# Mutating a minibinder against an acyl carrier protein

The target is an acyl carrier protein from Actinomycetes.

Target sequence: MSENPVVRDVDTVNESEVFDGIVSMLAEMLAEFDVDPSEIGRDTEFHDDLEMESIDLVALSGLLRERWGDQVNFAQFIAGMELEQIMHVTVGQLVRFVVDSVNNPSPGGEDQP

Starting binder sequence: SIGRRERKEELMREFEARYNIMLEEAREGGASPEEVESLRAKLMILGEMDADKITEAEEAAEAAQ

Backbone model:
């Protein structure tokens, strides 16, 4: 059993707290570009609306794992997408992915609560 | 200054090195070898688009001086 500092009885997250965490993460990543966090919504596209480049997606994948654990694997998430889908990924899609990843860990998580 | 094609090639080499990190993460998450190679191809296409934008902006800025 891992020594996880998170509350053991409730090993889940909800969309609101994940959304807030992702927005905070994006604001920090994009601080040099004066992004207004209050204008980021669930329909906001990383590429077209936030003008994030492909290498920013690499950085984002690492931050997600650091924040919510190795079960959050953004690289695998986009590996299953067509190019057009990747170009139009939204904050809301990422929120749902993170929620699902944390609440329903991979098959290798047999030591789940 | 260096030519646009040479500058673009430099960017693509840098991007490819960073993409290898993401490709390894996909493997760790259980992506099949086919999915990993497909992701690599897509990242290279996106990287080329990004590199085109970067080099175009650099040329425009230099011409405006």
């Amino acid at each position: 059993m891992s020594e996880n500092p998170v509350v053991r009885d409730v090993d889940t997250v909800n969309e609101s707290e994940v959304f807030d965490g992702i927005v905070s993460m994006l604001a920090e990543m994009l601080a040099e570009f004066d992004v207004d966090p209050s204008e980021i919504g669930r329909d906001t596209e990383f590429h077209d609306d936030l003008e994030m480049e492909s290498i920013d997606l690499v950085a984002l994948s690492g931050l997600l794992r650091e924040r919510w654990g190795d079960q959050v694997n953004f690289a695998q998430f986009i590996a299953g997408m067509e190019l057009e889908q990747i170009m139009h990924v939204t904050v809301g899609q990422l929120v749902r992915f993170v929620v699902d990843s944390v609440n329903n860990p991979s098959p290798g998580g047999e030591d789940q609560p | 200054s260096i030519g646009r094609r040479e500058r673009k090639e430099e960017l693509m080499r840098e991007f490819e090195a960073r993409y290898n990190i993401m490709l390894e993460e996909a493997r760790e998450g259980g992506a099949s070898p086919e999915e990993v190679e497909s992701l690599r191809a897509k990242l290279m296409i996106l990287g080329e688009m990004d590199a085109d934008k970067i080099t175009e902006a650099e040329e425009a800025a230099e011409a405006a001086q």

All structures and binding effects described here are predictions, and none comes from a measurement.

## Met22Val

Met22, in the binder's first helix, lies against the target's Leu57, Val58, Phe74, Ala75 and Ile78. In summary, Met22Val is a predicted setback, and Met22 stays. Valine reaches only Val58 and Phe74, and nearby backbone hydrogen bonds to the target's Asn73 and Gln76 disappear. Its branched side chain may sit awkwardly in this helix.

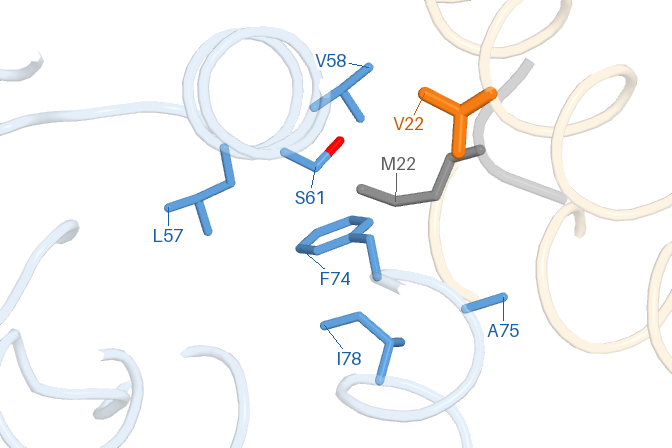
Met22Val beside target Val58, Phe74 and Ile78, with the old side chain gray, the new one orange and target residues blue. The close-ups each come from a single predicted structure, whose polar contacts are dashed; the description keeps to bonds found in a majority of the models.

## Leu43Ile

Leu43, in the binder's second helix, only grazes the target's Ser54. The predicted affinity conferred by Leu43Ile trails that of the parent sequence, so leucine remains. Isoleucine grazes the same residue, leaving the decline unexplained by contacts.

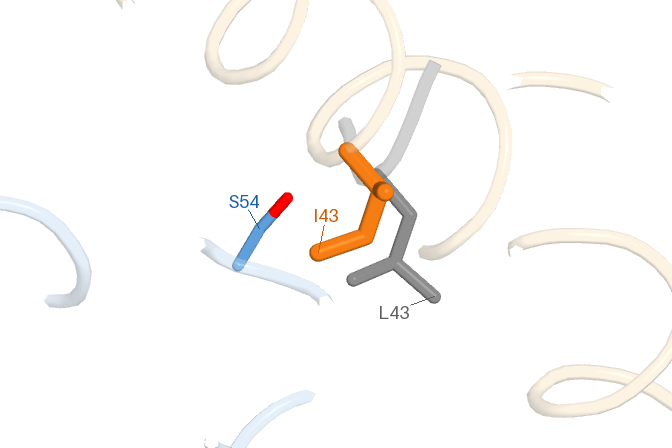
Leu43Ile near target Ser54.

## Glu28Asp

The binder's Glu28 forms a salt bridge with the target's Arg65. With Glu28Asp, the variant is expected to bind about as strongly as the parent sequence, which is retained. The shorter aspartate loses the bridge and just brushes the target's Asn73, suggesting that this charge pair contributes little.

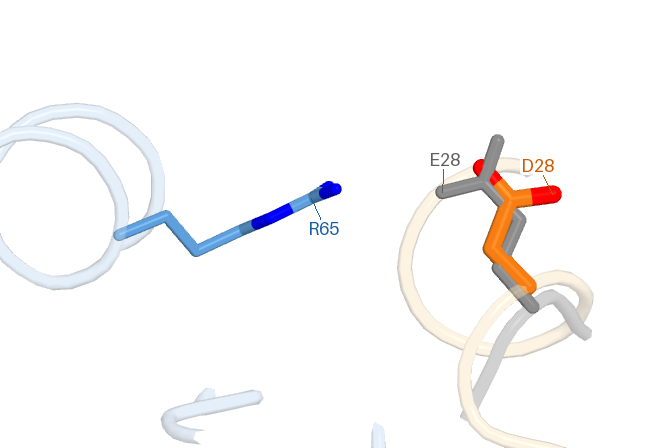
Glu28Asp near target Arg65.

## Gly30Phe, Ala31Met and Lys42Arg

In the binder's loop, Gly30 and Ala31 skim the target's Gln76 and Ala79, respectively. Lys42, in the second helix, hydrogen-bonds to the target's Met81 backbone and rests on Glu82, Leu83 and Ile86. The predicted outcome of these mutations is a decline, and none is kept.

The larger loop residues press on Gln76 and Ala79, while Arg42 keeps the hydrogen bond but loses Ile86. The first helix loses contacts with the target's Ala75, Gln76 and Ile78. Loop bulk may displace it, but no mutation can be singled out.

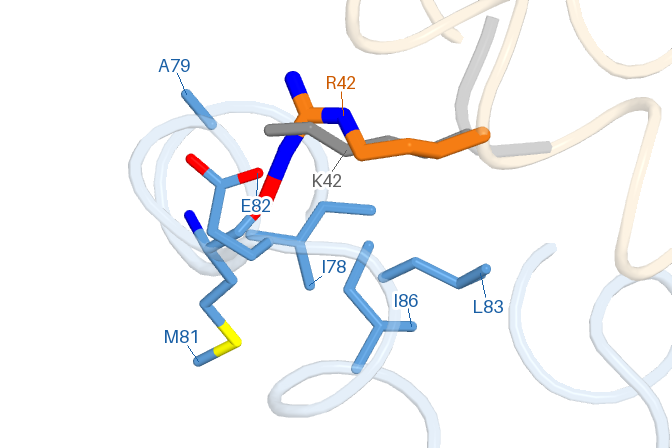
Lys42Arg beside target Met81, Glu82, Leu83 and Ile86.

## Tyr19Thr, Glu35Met and Lys53Asn

The binder's Tyr19 hydrogen-bonds to the target's Ser54 and packs against Ser54 and Val58. Its Glu35 lightly touches target Ala79 and Gly80, and its Lys53 target His47. Together, the substitutions sharply reduce predicted affinity and are discarded. The binder cannot be placed reliably on the target. Losing the well-engaged tyrosine is a plausible cause, though this variant does not isolate it.

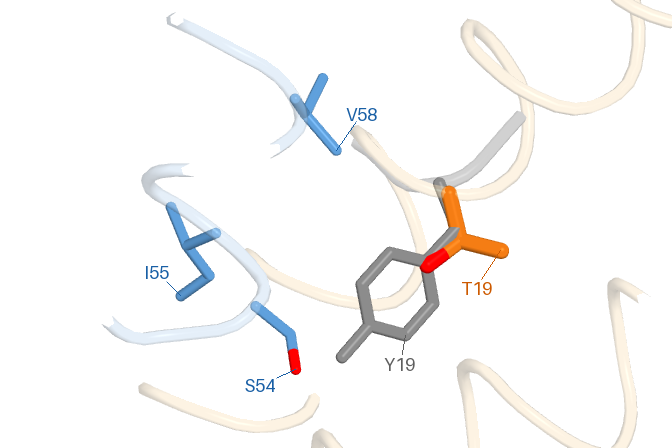
Tyr19Thr with target Ser54, Ile55 and Val58.

## Met22Phe

The binder's Met22 still occupies the nonpolar patch around the target's Val58 and Phe74. Met22Phe is a predicted improvement, and this variant becomes the parent sequence. Phenylalanine keeps Val58, Phe74 and Ala75, adds Ser61, and gives up Leu57 and Ile78. The ring may fit the patch well while avoiding valine's branching next to the backbone.

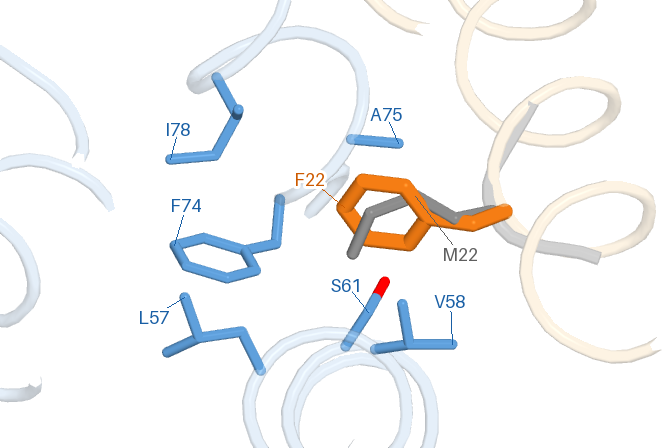
Met22Phe among target Val58, Ser61, Phe74 and Ala75.

## Ile54Ser

Ile54, in the binder's second helix, has only slight contact with the target's Glu53. The modelled affinity with Ile54Ser roughly equals that of the parent sequence, which stands. Serine makes no lasting target contact, so the position appears peripheral.

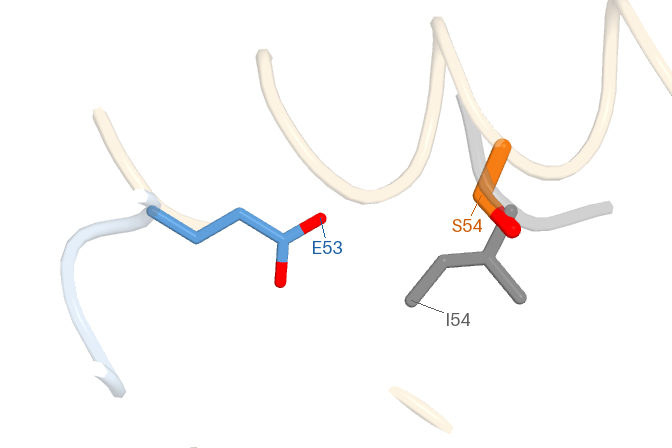
Ile54Ser near target Glu53.

## Gly29Ala

Gly29, ending the binder's first helix, makes a backbone hydrogen bond to the target's Gln76. The Gly29Ala variant is predicted to bind more weakly than the parent sequence and is set aside. Alanine loses that bond and merely grazes the target's Asn73, while the binder's Lys42 leaves target Leu83. In this sequence, the added methyl group may shift how the helix end sits.

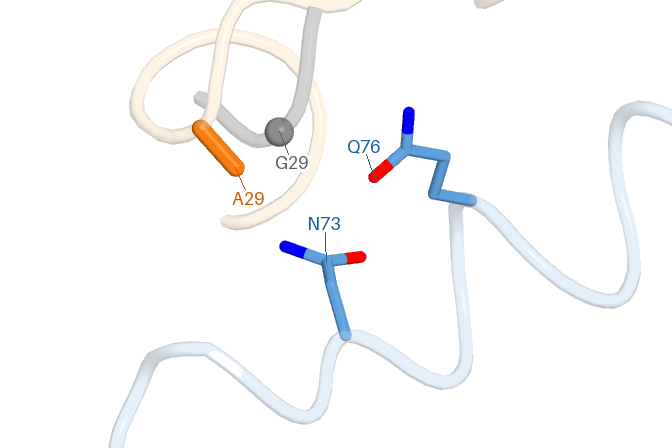
Gly29Ala near target Asn73 and Gln76.

## Glu35Asp

Glu35, early in the binder's second helix, brushes the target's Ala79. The computed outcome of Glu35Asp is essentially no change in binding, and Glu35 stays. Aspartate keeps the charge and the faint contact, so side-chain length seems unimportant at this stage.

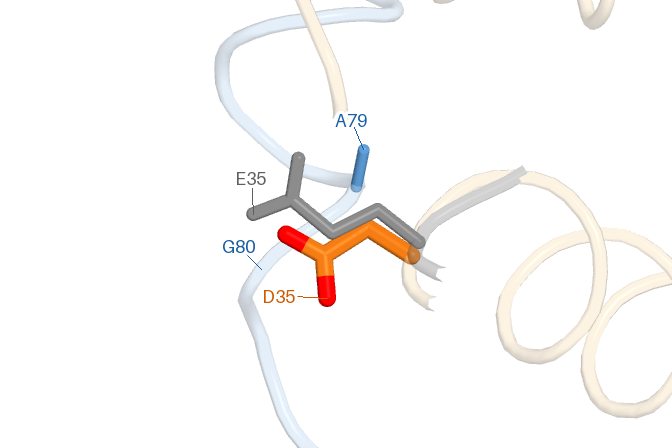
Glu35Asp near target Ala79 and Gly80.

## Asp50Tyr

Asp50, in the binder's second helix, hydrogen-bonds to the target's Ser54 but also lies against the negatively charged Glu53. The Asp50Tyr substitution enhances predicted affinity and enters the parent sequence.

Tyrosine gives up the hydrogen bonding and packs against the target's Glu53 and Ile55, while the binder's Lys53 gains a salt bridge to Glu53. Replacing a repulsive charge with a broad ring probably outweighs the lost bonds.

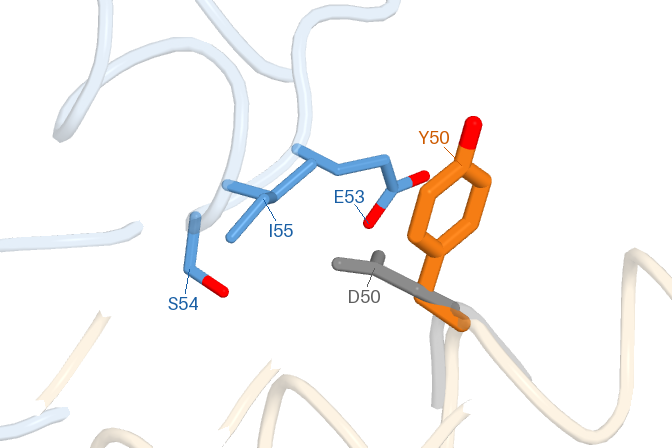
Asp50Tyr beside target Glu53, Ser54 and Ile55.

## Gly29Ala, Leu39Ala and Ala63Glu

The binder's Gly29 now skims the target's Asn73 and Gln76. In the second helix, Leu39 rests on target Ala79, and Ala63 has no stable target contact. Taken together, these mutations are a predicted improvement, and all three are carried forward.

Ala29 meets the target's Asp70, Ala39 settles against Ala75 and Ile78, and Glu63 stays clear. The binder's Ala26 backbone and Glu35 gain hydrogen bonds to target Asn73 and Gln76, respectively, although contacts with Ser61 are lost. A smaller residue 39 may let the helices reseat, but the credit cannot be divided. Gly29Ala alone was unfavorable in an earlier parent sequence, so context may matter.

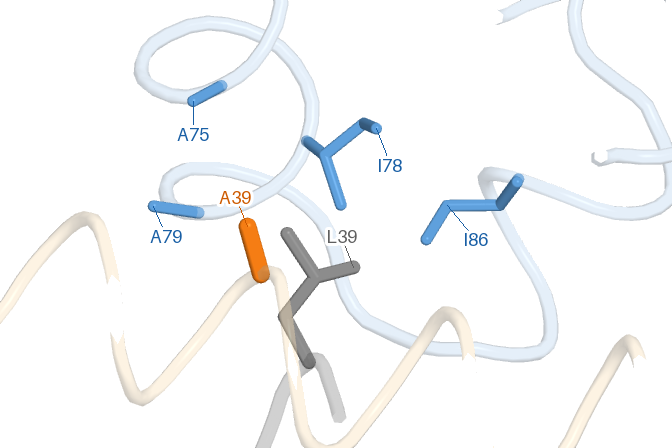
Leu39Ala beside target Ala75, Ile78 and Ala79.

## Tyr50Lys

The binder's Tyr50 lies against the target's Glu53. The affinity expected from Tyr50Lys falls below that of the parent sequence, so tyrosine stays. Lysine keeps the contact and even adds a salt bridge to Glu53. With the binder's Lys53 already placed to pair with that acid, another positive charge may be worth less than the ring's packing.

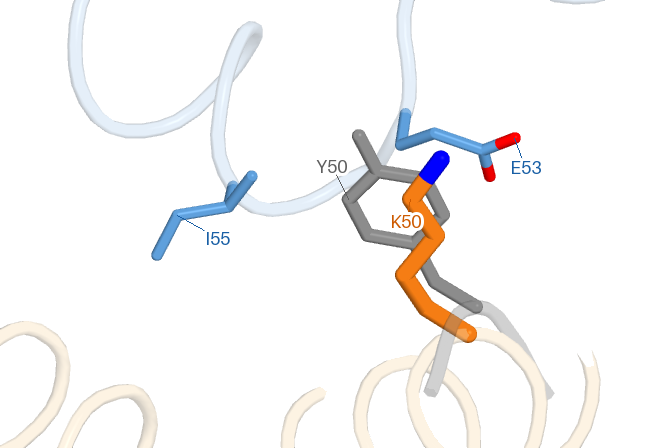
Tyr50Lys beside target Glu53 and Ile55.

## Tyr19Ser

Tyr19, in the binder's first helix, hydrogen-bonds to the target's Ser54 and covers Ile55 and Val58. The Tyr19Ser variant is predicted to bind far more weakly than the parent sequence and is dropped. Serine scarcely reaches Ile55, and the binder's Leu43 also loses Val58. A hydroxyl on so short a side chain apparently cannot replace the ring, consistent with the earlier threonine variant.

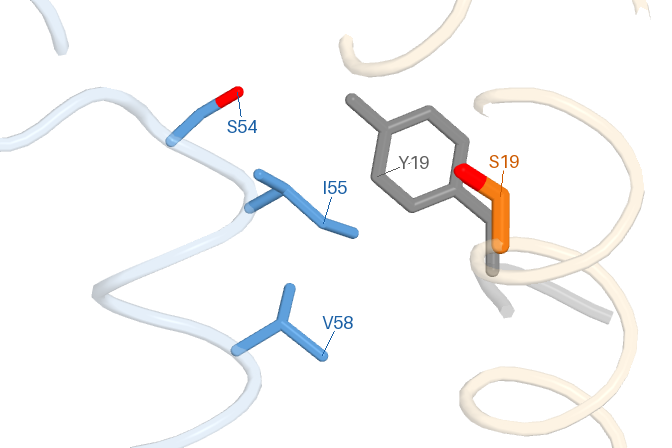
Tyr19Ser beside target Ser54, Ile55 and Val58.

## Tyr19Trp

The binder's Tyr19 again starts with its hydrogen bond to target Ser54 and its packing against Ile55 and Val58. The predicted outcome of Tyr19Trp is little change in binding, and tyrosine is retained. Tryptophan packs against all these residues without the hydrogen bond. Aromatic bulk therefore seems to matter more here than the hydroxyl.

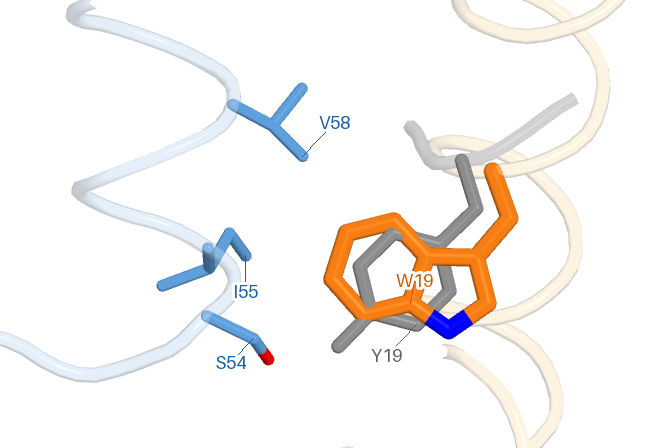
Tyr19Trp beside target Ser54, Ile55 and Val58.

## Leu46Phe

Leu46, in the binder's second helix, nestles among the target's Ser54, Leu83, Ile86 and Met87. The Leu46Phe substitution is about neutral for predicted affinity and is not adopted. Phenylalanine touches the same residues, suggesting that this largely nonpolar site accepts a ring without rewarding it.

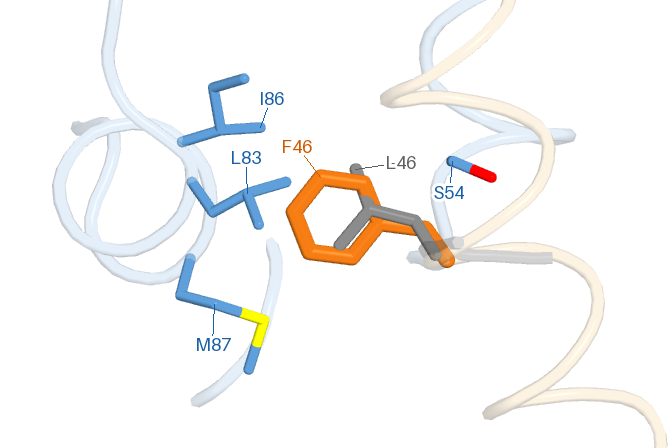
Leu46Phe among target Ser54, Leu83, Ile86 and Met87.

## Phe22Ala

The binder's Phe22 contacts the target's Val58, Phe74 and Ala75. Phe22Ala amounts to a roughly neutral change in predicted binding, and Phe22 remains.

Alanine only grazes Val58, but the binder's Ala26 picks up Ala75, and its Leu43 moves from Val58 and Ile78 to Phe74. These neighbors may compensate for the ring. Size alone thus does not explain position 22, and valine's earlier setback may reflect its branching or the different parent sequence.

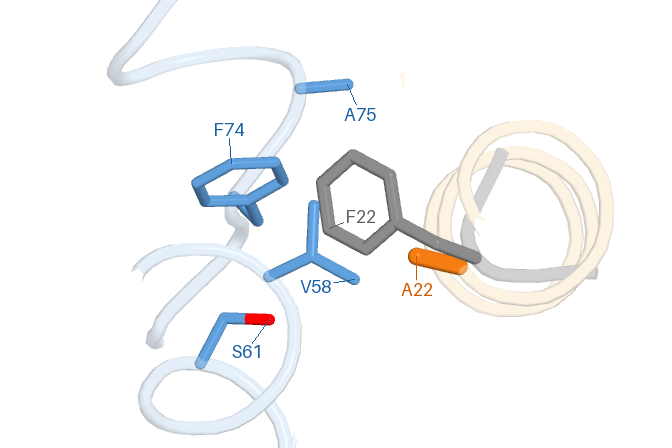
Phe22Ala beside target Val58, Phe74 and Ala75.

## Ala31Ile

Ala31, in the binder's loop, lightly touches the target's Asn73, Ala75 and Gln76. The computed affinity with Ala31Ile trails that of the parent sequence, so alanine is kept. Isoleucine presses on Asn73 and Gln76, and the binder's Ala26 loses its backbone hydrogen bond to Asn73. Nonpolar bulk probably crowds this polar edge.

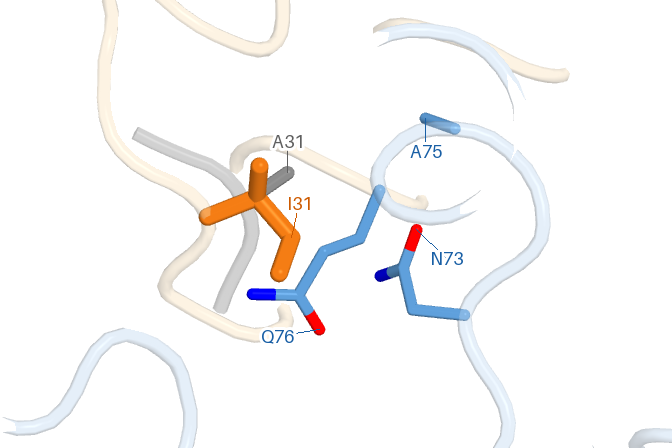
Ala31Ile near target Asn73, Ala75 and Gln76.

## Leu46Met

The binder's Leu46 sits against the target's Ser54, Leu83, Ile86 and Met87. The Leu46Met variant is expected to bind about as strongly as the parent sequence, which is unchanged. Methionine preserves these contacts, although the binder's Met49 loses Met87. The site seems to accept several nonpolar shapes.

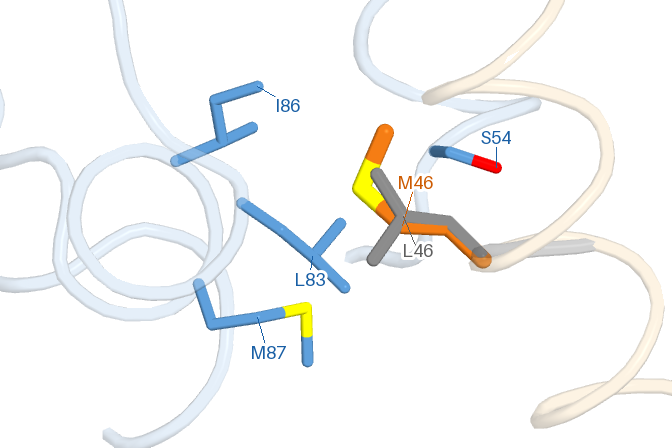
Leu46Met among target Ser54, Leu83, Ile86 and Met87.

## Arg18Lys, Ala26Thr and Glu35Asp

The binder's Arg18 leans on the target's Ile55, and its Ala26 backbone hydrogen-bonds to Asn73. Its Glu35 now hydrogen-bonds to target Gln76 and packs against Gln76 and Ala79. The predicted outcome of these mutations is a decline, and they are discarded.

Lys18 keeps Ile55, Thr26 trades the Asn73 bond for contact with Ala75, and Asp35 keeps its packing but loses the Gln76 bond. Either lost bond could contribute. Glu35Asp was neutral earlier, but that was before the Gln76 bond formed.

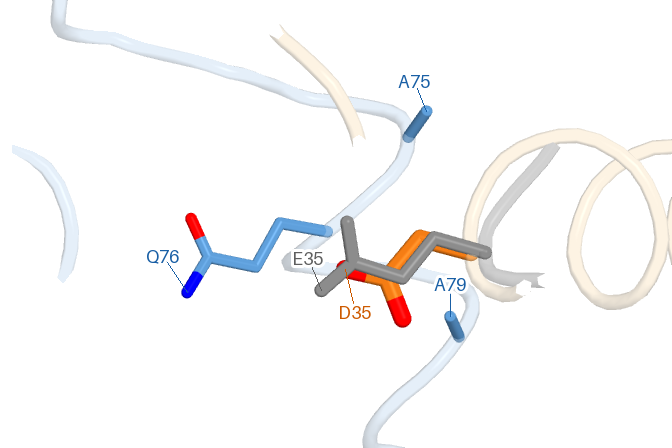
Glu35Asp beside target Ala75, Gln76 and Ala79.

## The final design

The best design carries Met22Phe, Gly29Ala, Leu39Ala, Asp50Tyr and Ala63Glu. It is predicted to bind far better than the starting binder, with a confidently modelled interface.

Final binder sequence: SIGRRERKEELMREFEARYNIFLEEAREAGASPEEVESARAKLMILGEMYADKITEAEEAAEEAQ

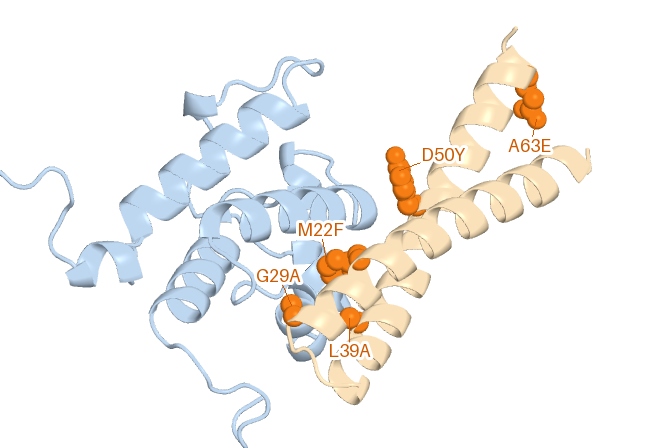
The final complex, with the target pale blue, the binder pale orange and side chains that differ from the start as orange spheres.

## What this target wants from a binder

The predictions favor a large aromatic residue, tyrosine or tryptophan, at binder position 19, covering the target's Ser54, Ile55 and Val58. At position 50, against target Glu53, they prefer tyrosine to aspartate or lysine. Position 46 accepts leucine, phenylalanine or methionine against the target's Leu83, Ile86 and Met87. Position 22, facing target Val58 and Phe74, favors phenylalanine over methionine, although alanine does about as well in the final background.

Near the target's Asn73 to Ala79, the favored design has alanines at binder positions 26, 29, 31 and 39, with those at 29 and 39 supported only as part of a combination. It also keeps Glu35 hydrogen-bonded to target Gln76 and Lys42 to the target backbone around Met81.

The predictions argue against small polar residues at binder position 19, valine at 22, isoleucine at 43, and bulk in the loop that may crowd out backbone hydrogen bonds. They give little reason to pursue a salt bridge at the expense of good packing.